Shaping a minibinder for a NO VEIN domain protein

The target is a Paenibacillus protein containing a Protein NO VEIN C-terminal domain, and our sequence may cover just one domain of it. The site spans loops, strands and helices, mixing hydrophobic side chains with charged ones.

Target sequence: MEEAIEKNEIELVSEKSLRASSVMFTFDELRSKVTCVIDYLKLHEFQMQIGKLGEAYVFEQELEKLEGTPYFTLVDDSKAADPKNGYDILSYDVDGNVIFIEVKTTIKEGSDFYISQHEVNTARECQAMGGKYLLYRVGNILGEKQHITLETIDNILDTALYELEPYNYKVRKRNNIEC

Starting binder, 70 residues: MSENLRILIILSEQKDILDAEVLELQAEYKRTGSEEVKEMIREVKAILKAVLDRYADVFLEEARRQRAAQ

Predicted complex (target, then binder):
């Protein structure tokens, strides 16, 4: 699986570079533009597909957890479509109390993973009201199903267990001259 | 009490009522096999889903409001 994905990406970049040569650019300009854009788009699409696989896996795990309860058919994986929600899956415990689930998926087990400031804020806000915000970490997603790993993190904000490092920087040009 | 907190209480009460109705209808379906009862279960679960969706949205809205007020 992993080998096939890498081979496909390499083949795609090569073909796209050649097709762009009909435009009025030098070869180096075309290759740079096409390679950079194609690599980013394919990497982005691949990462989106990996995320969707992880969400589907977690969705199935939640259905299995809730089998035999009224909430079995109510698990909702549509929440990820709107990033403003700050979570991916709406689920429940067996008593029907809502659980907000964020899914982070990696190809390898044990990799570091990234969460957005909005997701951290949502977790903090939810916990402050006594709600349940779980982070489901799915690893080895492209492996055989019995080897896919799932870690449920009850409190990503627990500094005894997790280190949160800023990964991205928001660059803001100073234009506030006001007092 | 905030309006959102009042809404959450109402939705939780509605959830309790709908939970009991689903259980009652499921028991009747097991006894009778009635297609009409099966359809009633679907209808009540759709209402329960709407209540729980609304609860989740209002819960996070209130949580965000309380944090912004700090």
């Amino acid at each position: 699986m992993e080998e096939a994905i890498e081979k496909n990406e390499i083949e795609l970049v090569s073909e796209k570079s050649l097709r762009a040569s009909s435009v009025m650019f030098t070869f180096d300009e075309l290759r740079s533009k096409v390679t950079c854009v194609i690599d980013y788009l394919k990497l982005h699409e691949f990462q989106m597909q990996i995320g969707k696989l992880g969400e589907a896996y977690v969705f199935e795990q939640e259905l299995e957890k809730l089998e035999g309860t009224p909430y079995f058919t109510l698990v909702d994986d549509s929440k990820a479509a709107d990033p403003k929600n700050g979570y991916d899956i709406l689920s429940y415990d067996v008593d029907g109390n809502v659980i907000f689930i964020e899914v982070k998926t990696t190809i390898k087990e044990g990799s570091d993973f990234y969460i957005s400031q909005h997701e951290v804020n949502t977790a903090r806000e939810c916990q402050a009201m006594g709600g349940k915000y779980l982070l489901y970490r799915v690893g080895n997603i492209l492996g055989e199903k019995q080897h896919i790993t799932l870690e449920t993190i009850d409190n990503i904000l627990d500094t005894a267990l997790y280190e949160l490092e800023p990964y991205n920087y928001k660059v803001r040009k100073r234009n506030n001259i006001e007092c | 009490m905030s309006e959102n907190l009042r809404i959450l209480i109402i939705l939780s009460e509605q959830k309790d009522i709908l939970d009991a109705e689903v259980l009652e209808l499921q028991a009747e379906y097991k006894r009778t096999g009635s297609e009409e009862v099966k359809e009633m279960i679907r209808e009540v679960k759709a209402i329960l889903k709407a209540v729980l969706d609304r609860y989740a949205d209002v819960f996070l809205e209130e949580a965000r409001r309380q944090r912004a007020a700090q």

Every structure and binding outcome here is computed, and none has been measured. The binder's first helix meets the target loop around P70 and Y71, while its second runs from target L74 across F100 to M129. Each variant makes swaps in the best binder so far, the template, and is judged against it.

1. Binder K45, in the second helix, rests on target P70. Does swapping K to A at position 45 weaken or strengthen the grip? Prediction: neither, the grip is essentially unchanged. Alanine only grazes target L74, and binder D19 stops packing against target Y71. The long lysine seems dispensable here, but with nothing gained, the template stays.

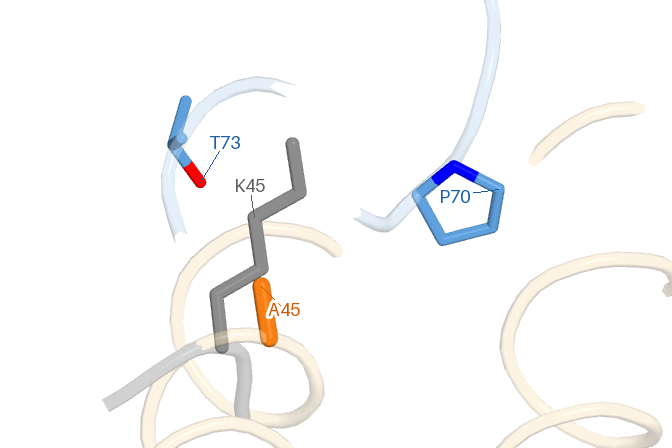
K to A at position 45 near target P70 and T73, with the old side chain gray, the new one orange and target residues blue. In every panel, a dashed line is a polar contact in that particular model; the description keeps to bonds found in a majority of the models.

2. Neither binder Q26, in the first helix, nor E39, in the second, touches the target steadily. What happens to engagement with Q to M at position 26 and E to R at position 39? Prediction: probably stronger engagement. M26 brushes target G68, R39 finds no steady partner, and binder L23 now meets target P70. More hydrophobic cover for this loop may help, though neither swap can be credited alone. Both enter the template.

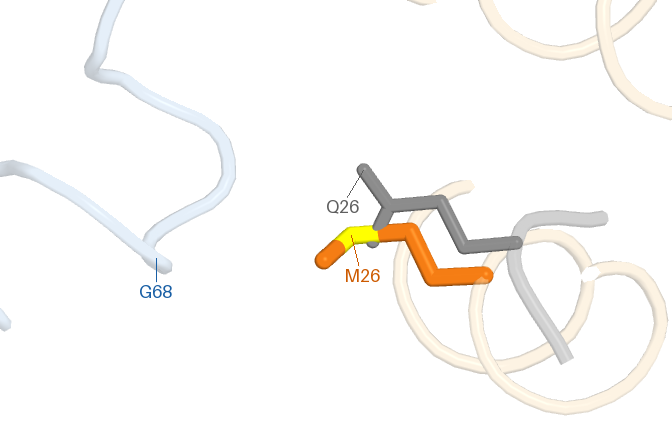
Q to M at position 26, with target G68.

3. Binder L8, in the first helix, grazes target M129, while binder K49, in the second, lies against target L74 and forms a salt bridge with D76. Would L to I at position 8 with K to L at position 49 keep, gain or lose binding? Prediction: likely to lose a great deal. I8 still grazes M129, and L49 keeps L74 but cannot pair with D76. Losing that charge pair is a plausible cause, despite a new bridge from binder D57 to target K79, but either swap could contribute.

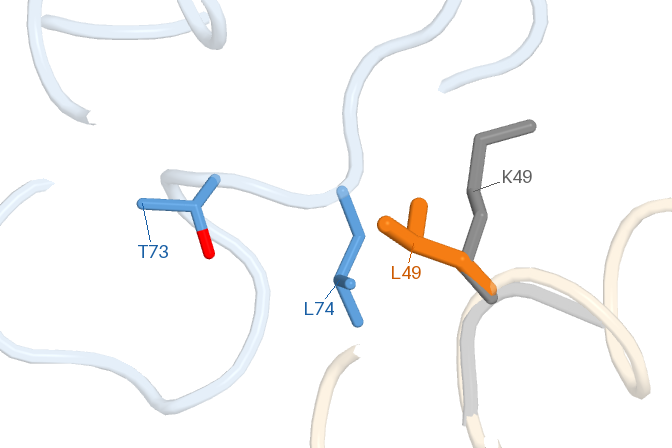
K to L at position 49 near target T73 and L74, with the old binder overlaid on the new pose.

4. The template therefore retains K49, against target L74 and D76. How does K to W at position 49 fare by comparison? Prediction: it fares worse. Tryptophan lies on L74 without engaging D76, and binder D57 again pairs with target K79. A large ring apparently cannot replace the positive charge.

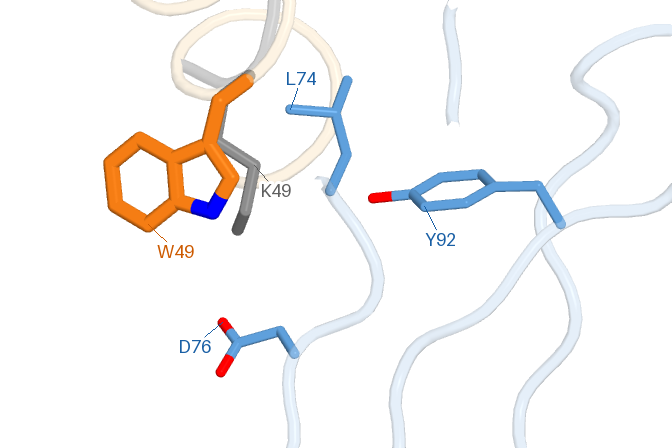
K to W at position 49, with target L74, D76 and Y92.

5. Binder A56, in the second helix, nestles against target strand residues L90 and F100. With A to S at position 56, would the binder lose grip? Prediction: yes, its grip would loosen greatly. Serine touches the same residues, so the contacts do not explain this. Burying a hydroxyl among hydrophobic side chains may be costly.

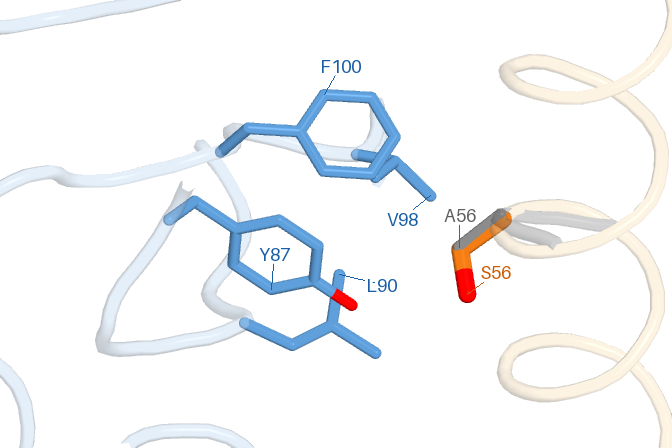
A to S at position 56, with target Y87, L90, V98 and F100.

6. Further along that helix, binder A63 sits against target E125 and M129. Is binding preserved with A to P at position 63? Prediction: no, it is sharply reduced. No reliable bound arrangement emerges, leaving no contacts to interpret. Proline lacks the backbone hydrogen that helical bonding needs, and probably distorts the helix.

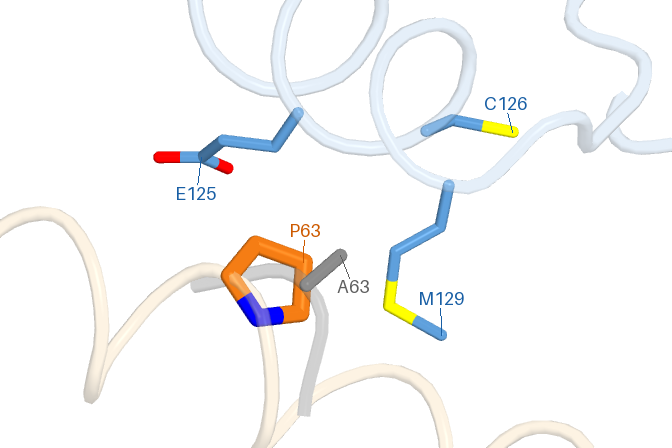
A to P at position 63, overlaid on the earlier design's pose beside target E125, C126 and M129.

7. Next door, binder E62 leans on target M129. Does E to S at position 62 weaken or strengthen the grip? Prediction: it weakens it greatly. Serine still reaches M129, but binder Q66 no longer does. Thinner cover for the methionine, or serine's lower preference for helices, could be responsible.

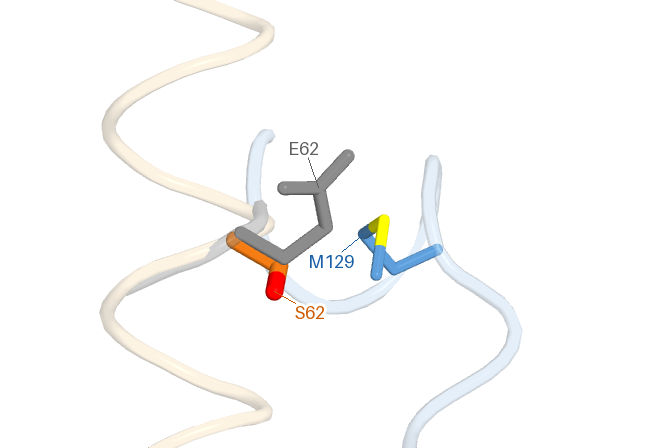
E to S at position 62, with target M129.

8. In the first helix, binder D19 touches target Y71 and hydrogen-bonds to it in the starting model. What consequence for engagement would you expect from D to S at position 19? Prediction: probably much stronger engagement. Serine makes that hydrogen bond too, and fits against both target P70 and Y71. A small, neutral side chain may suit this loop because it is easier to shield from water than a carboxylate. The swap joins the template.

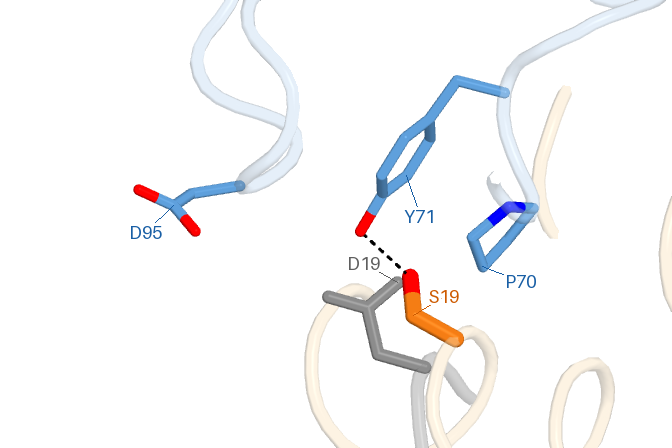
D to S at position 19, with target P70, Y71 and D95.

9. Binder L52, midway along the second helix, presses on target Y92. Is L to S at position 52 expected to keep, gain or lose binding? Prediction: likely to lose binding heavily. Serine still meets Y92, but binder K15 releases target D95 and G96, and binder K45 loses the hydrogen bond it makes to target T73 in the template. Leucine's hydrophobic bulk may steady this whole region.

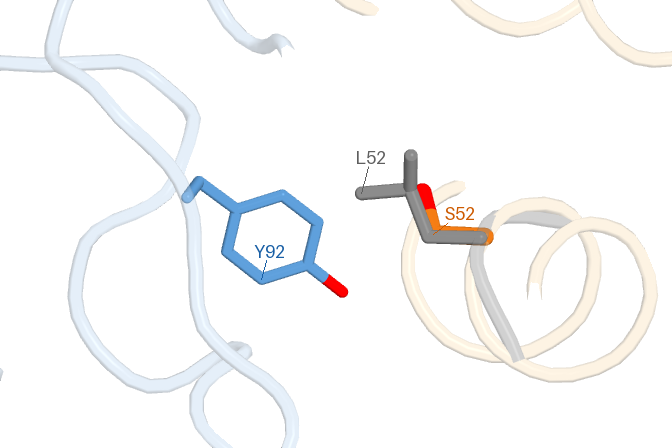
L to S at position 52 beside target Y92, with the old binder overlaid on the new pose.

10. Binder K45 bonds to target T73 and touches L74, while binder A56 faces target L90 and F100. How does K to Q at position 45 with A to M at position 56 fare against the template? Prediction: it fares far worse. Q45 hydrogen-bonds to T73 and the target's P70 backbone, and M56 keeps alanine's partners. However, the binder shifts, losing links to target K79, N85 and Y87. Crowding by methionine is plausible, although this pair does not isolate it.

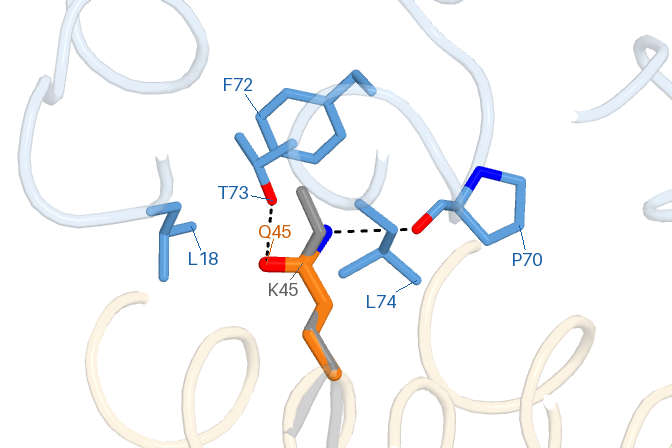
K to Q at position 45 near target L18, P70, F72, T73 and L74, with the old binder overlaid on the new pose.

11. Return to binder K49, which touches target L74 and pairs with D76. Would K to N at position 49 cost the binder grip? Prediction: yes, its grip would loosen. Asparagine retains only L74, and binder K15 slips off target G96. Aliphatic, aromatic and polar replacements have now all dropped the D76 bridge, suggesting that the charge matters.

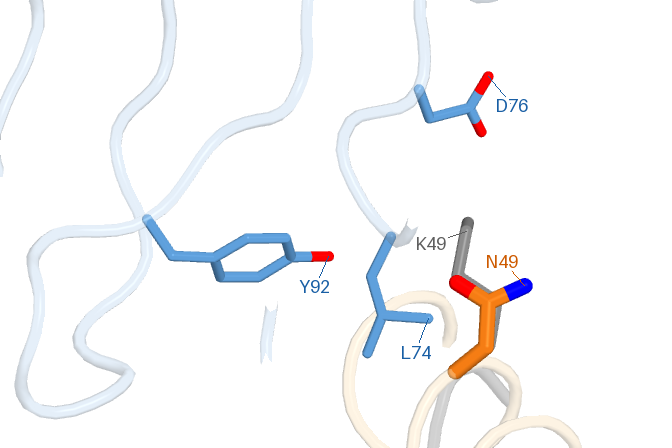
K to N at position 49, with target L74, D76 and Y92.

12. Binder R64, late in the second helix, hydrogen-bonds to target T122 and the N85 backbone and forms a salt bridge with E125. Binder A56 rests on target L90 and F100. Is binding preserved with A to G at position 56 and R to K at position 64? Prediction: no, it is greatly reduced. Glycine scarcely reaches its partners, and lysine merely brushes E125. Target K79 also trades binder D53 for D57. Glycine may leave a gap, and lysine lacks arginine's branched hydrogen-bonding tip, so either could be responsible.

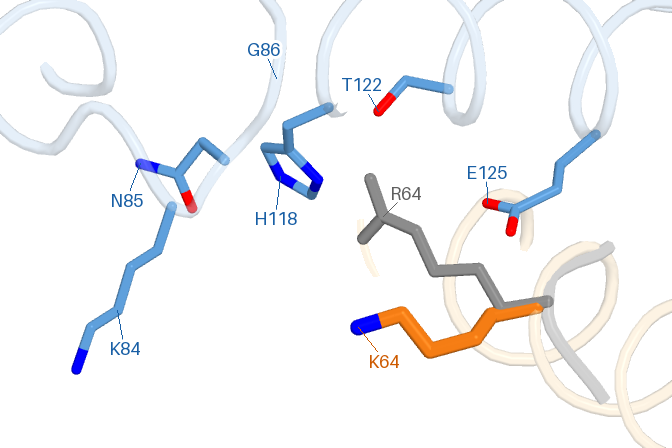
R to K at position 64, with target residues including N85, T122 and E125.

13. In the second helix, binder L48 covers target Y71 and L74, and binder L60 covers target Y87 and F100. Do L to R at position 48 and L to I at position 60 together weaken or strengthen the grip? Prediction: they weaken it severely. The binder cannot be placed with confidence. A charge in a hydrophobic patch or isoleucine's different branching might disturb the fit, but we cannot separate them.

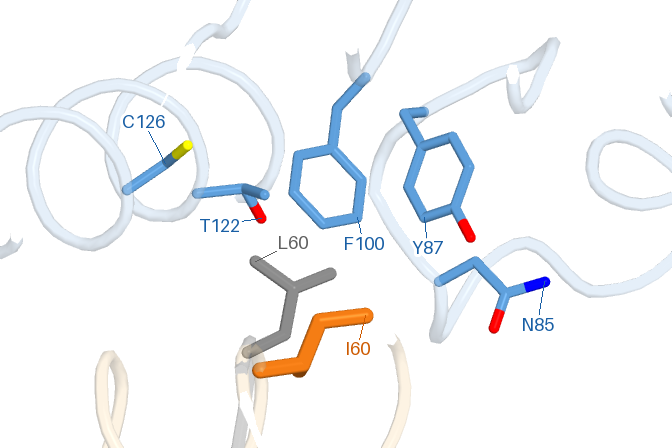
L to I at position 60, overlaid on the earlier design's pose near target Y87, F100 and T122.

14. The template still holds L60 against the rings of target Y87 and F100. What would L to E at position 60 do to engagement? Prediction: probably much weaker engagement. Again the model offers no trustworthy placement. This aromatic patch presumably cannot repay the cost of stripping water from a charged side chain.

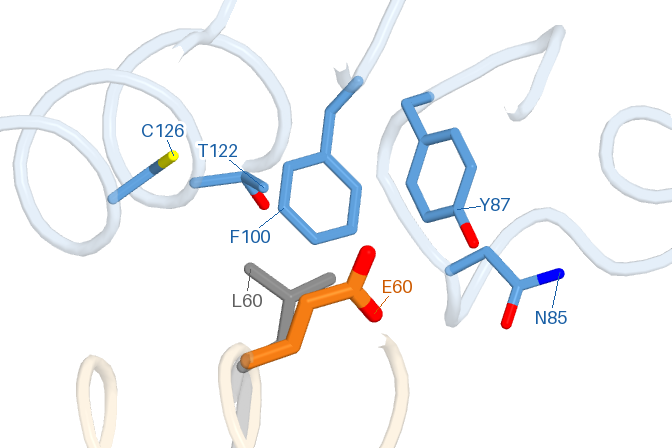
L to E at position 60, overlaid on the earlier design's pose near target Y87, F100 and T122.

15. Binder L52 meets target Y92, and binder R64 links target N85, T122 and E125. Would L to M at position 52 with R to Q at position 64 keep, gain or lose binding? Prediction: likely to lose much of it. Methionine reaches target L74 as well as Y92, while glutamine touches E125 without arginine's hydrogen bonds or salt bridge. Packing against target G96 and D76 also lapses. The missing arginine network is a reasonable suspect, though methionine may share the blame.

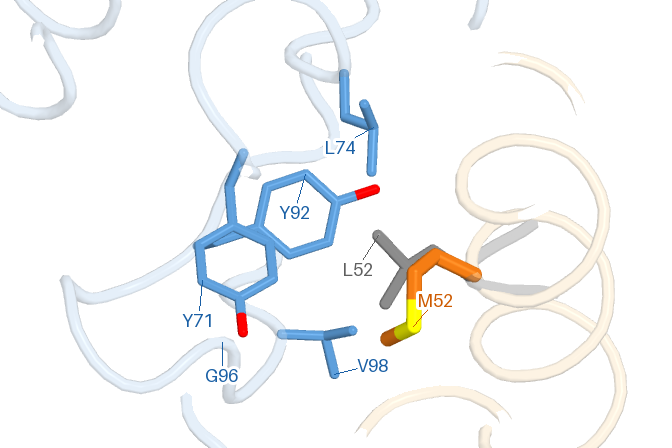
L to M at position 52, with target Y71, L74, Y92, G96 and V98.

The best design overall is variant 8, carrying D to S at position 19, Q to M at position 26 and E to R at position 39. It is predicted to bind far better than the start, with a confidently modelled interface.

Final sequence: MSENLRILIILSEQKDILSAEVLELMAEYKRTGSEEVKRMIREVKAILKAVLDRYADVFLEEARRQRAAQ

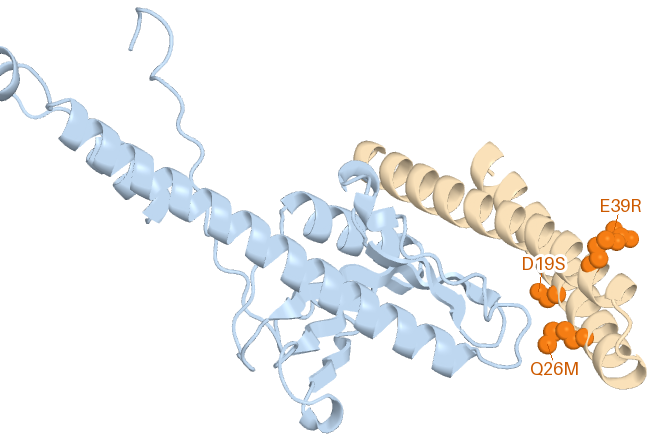
The final complex, with the target pale blue, the binder pale orange and side chains that differ from the start as orange spheres.

What, then, does this target want? On the binder's first helix, the predictions favor a small, neutral hydrogen-bonding residue at 19, facing target P70 and Y71. Binder V22, L23 and M26 cover the same loop, though M26 is favored only as tested, together with R39.

On the second helix, they favor a hydrophobic center, with leucine at 52 against target Y92, alanine at 56 against L90 and F100, and leucine at 60 against Y87 and F100. Binder L48, Y55 and F59 extend this surface but are never tested individually. Around it, the predictions prefer lysine at 49 for target D76, glutamate over serine at 62, and arginine at 64 for target N85, T122 and E125, the last on the evidence of paired swaps. They argue against serine at 52 or 56, a negative charge at 60, a neutral residue at 49 and proline at 63.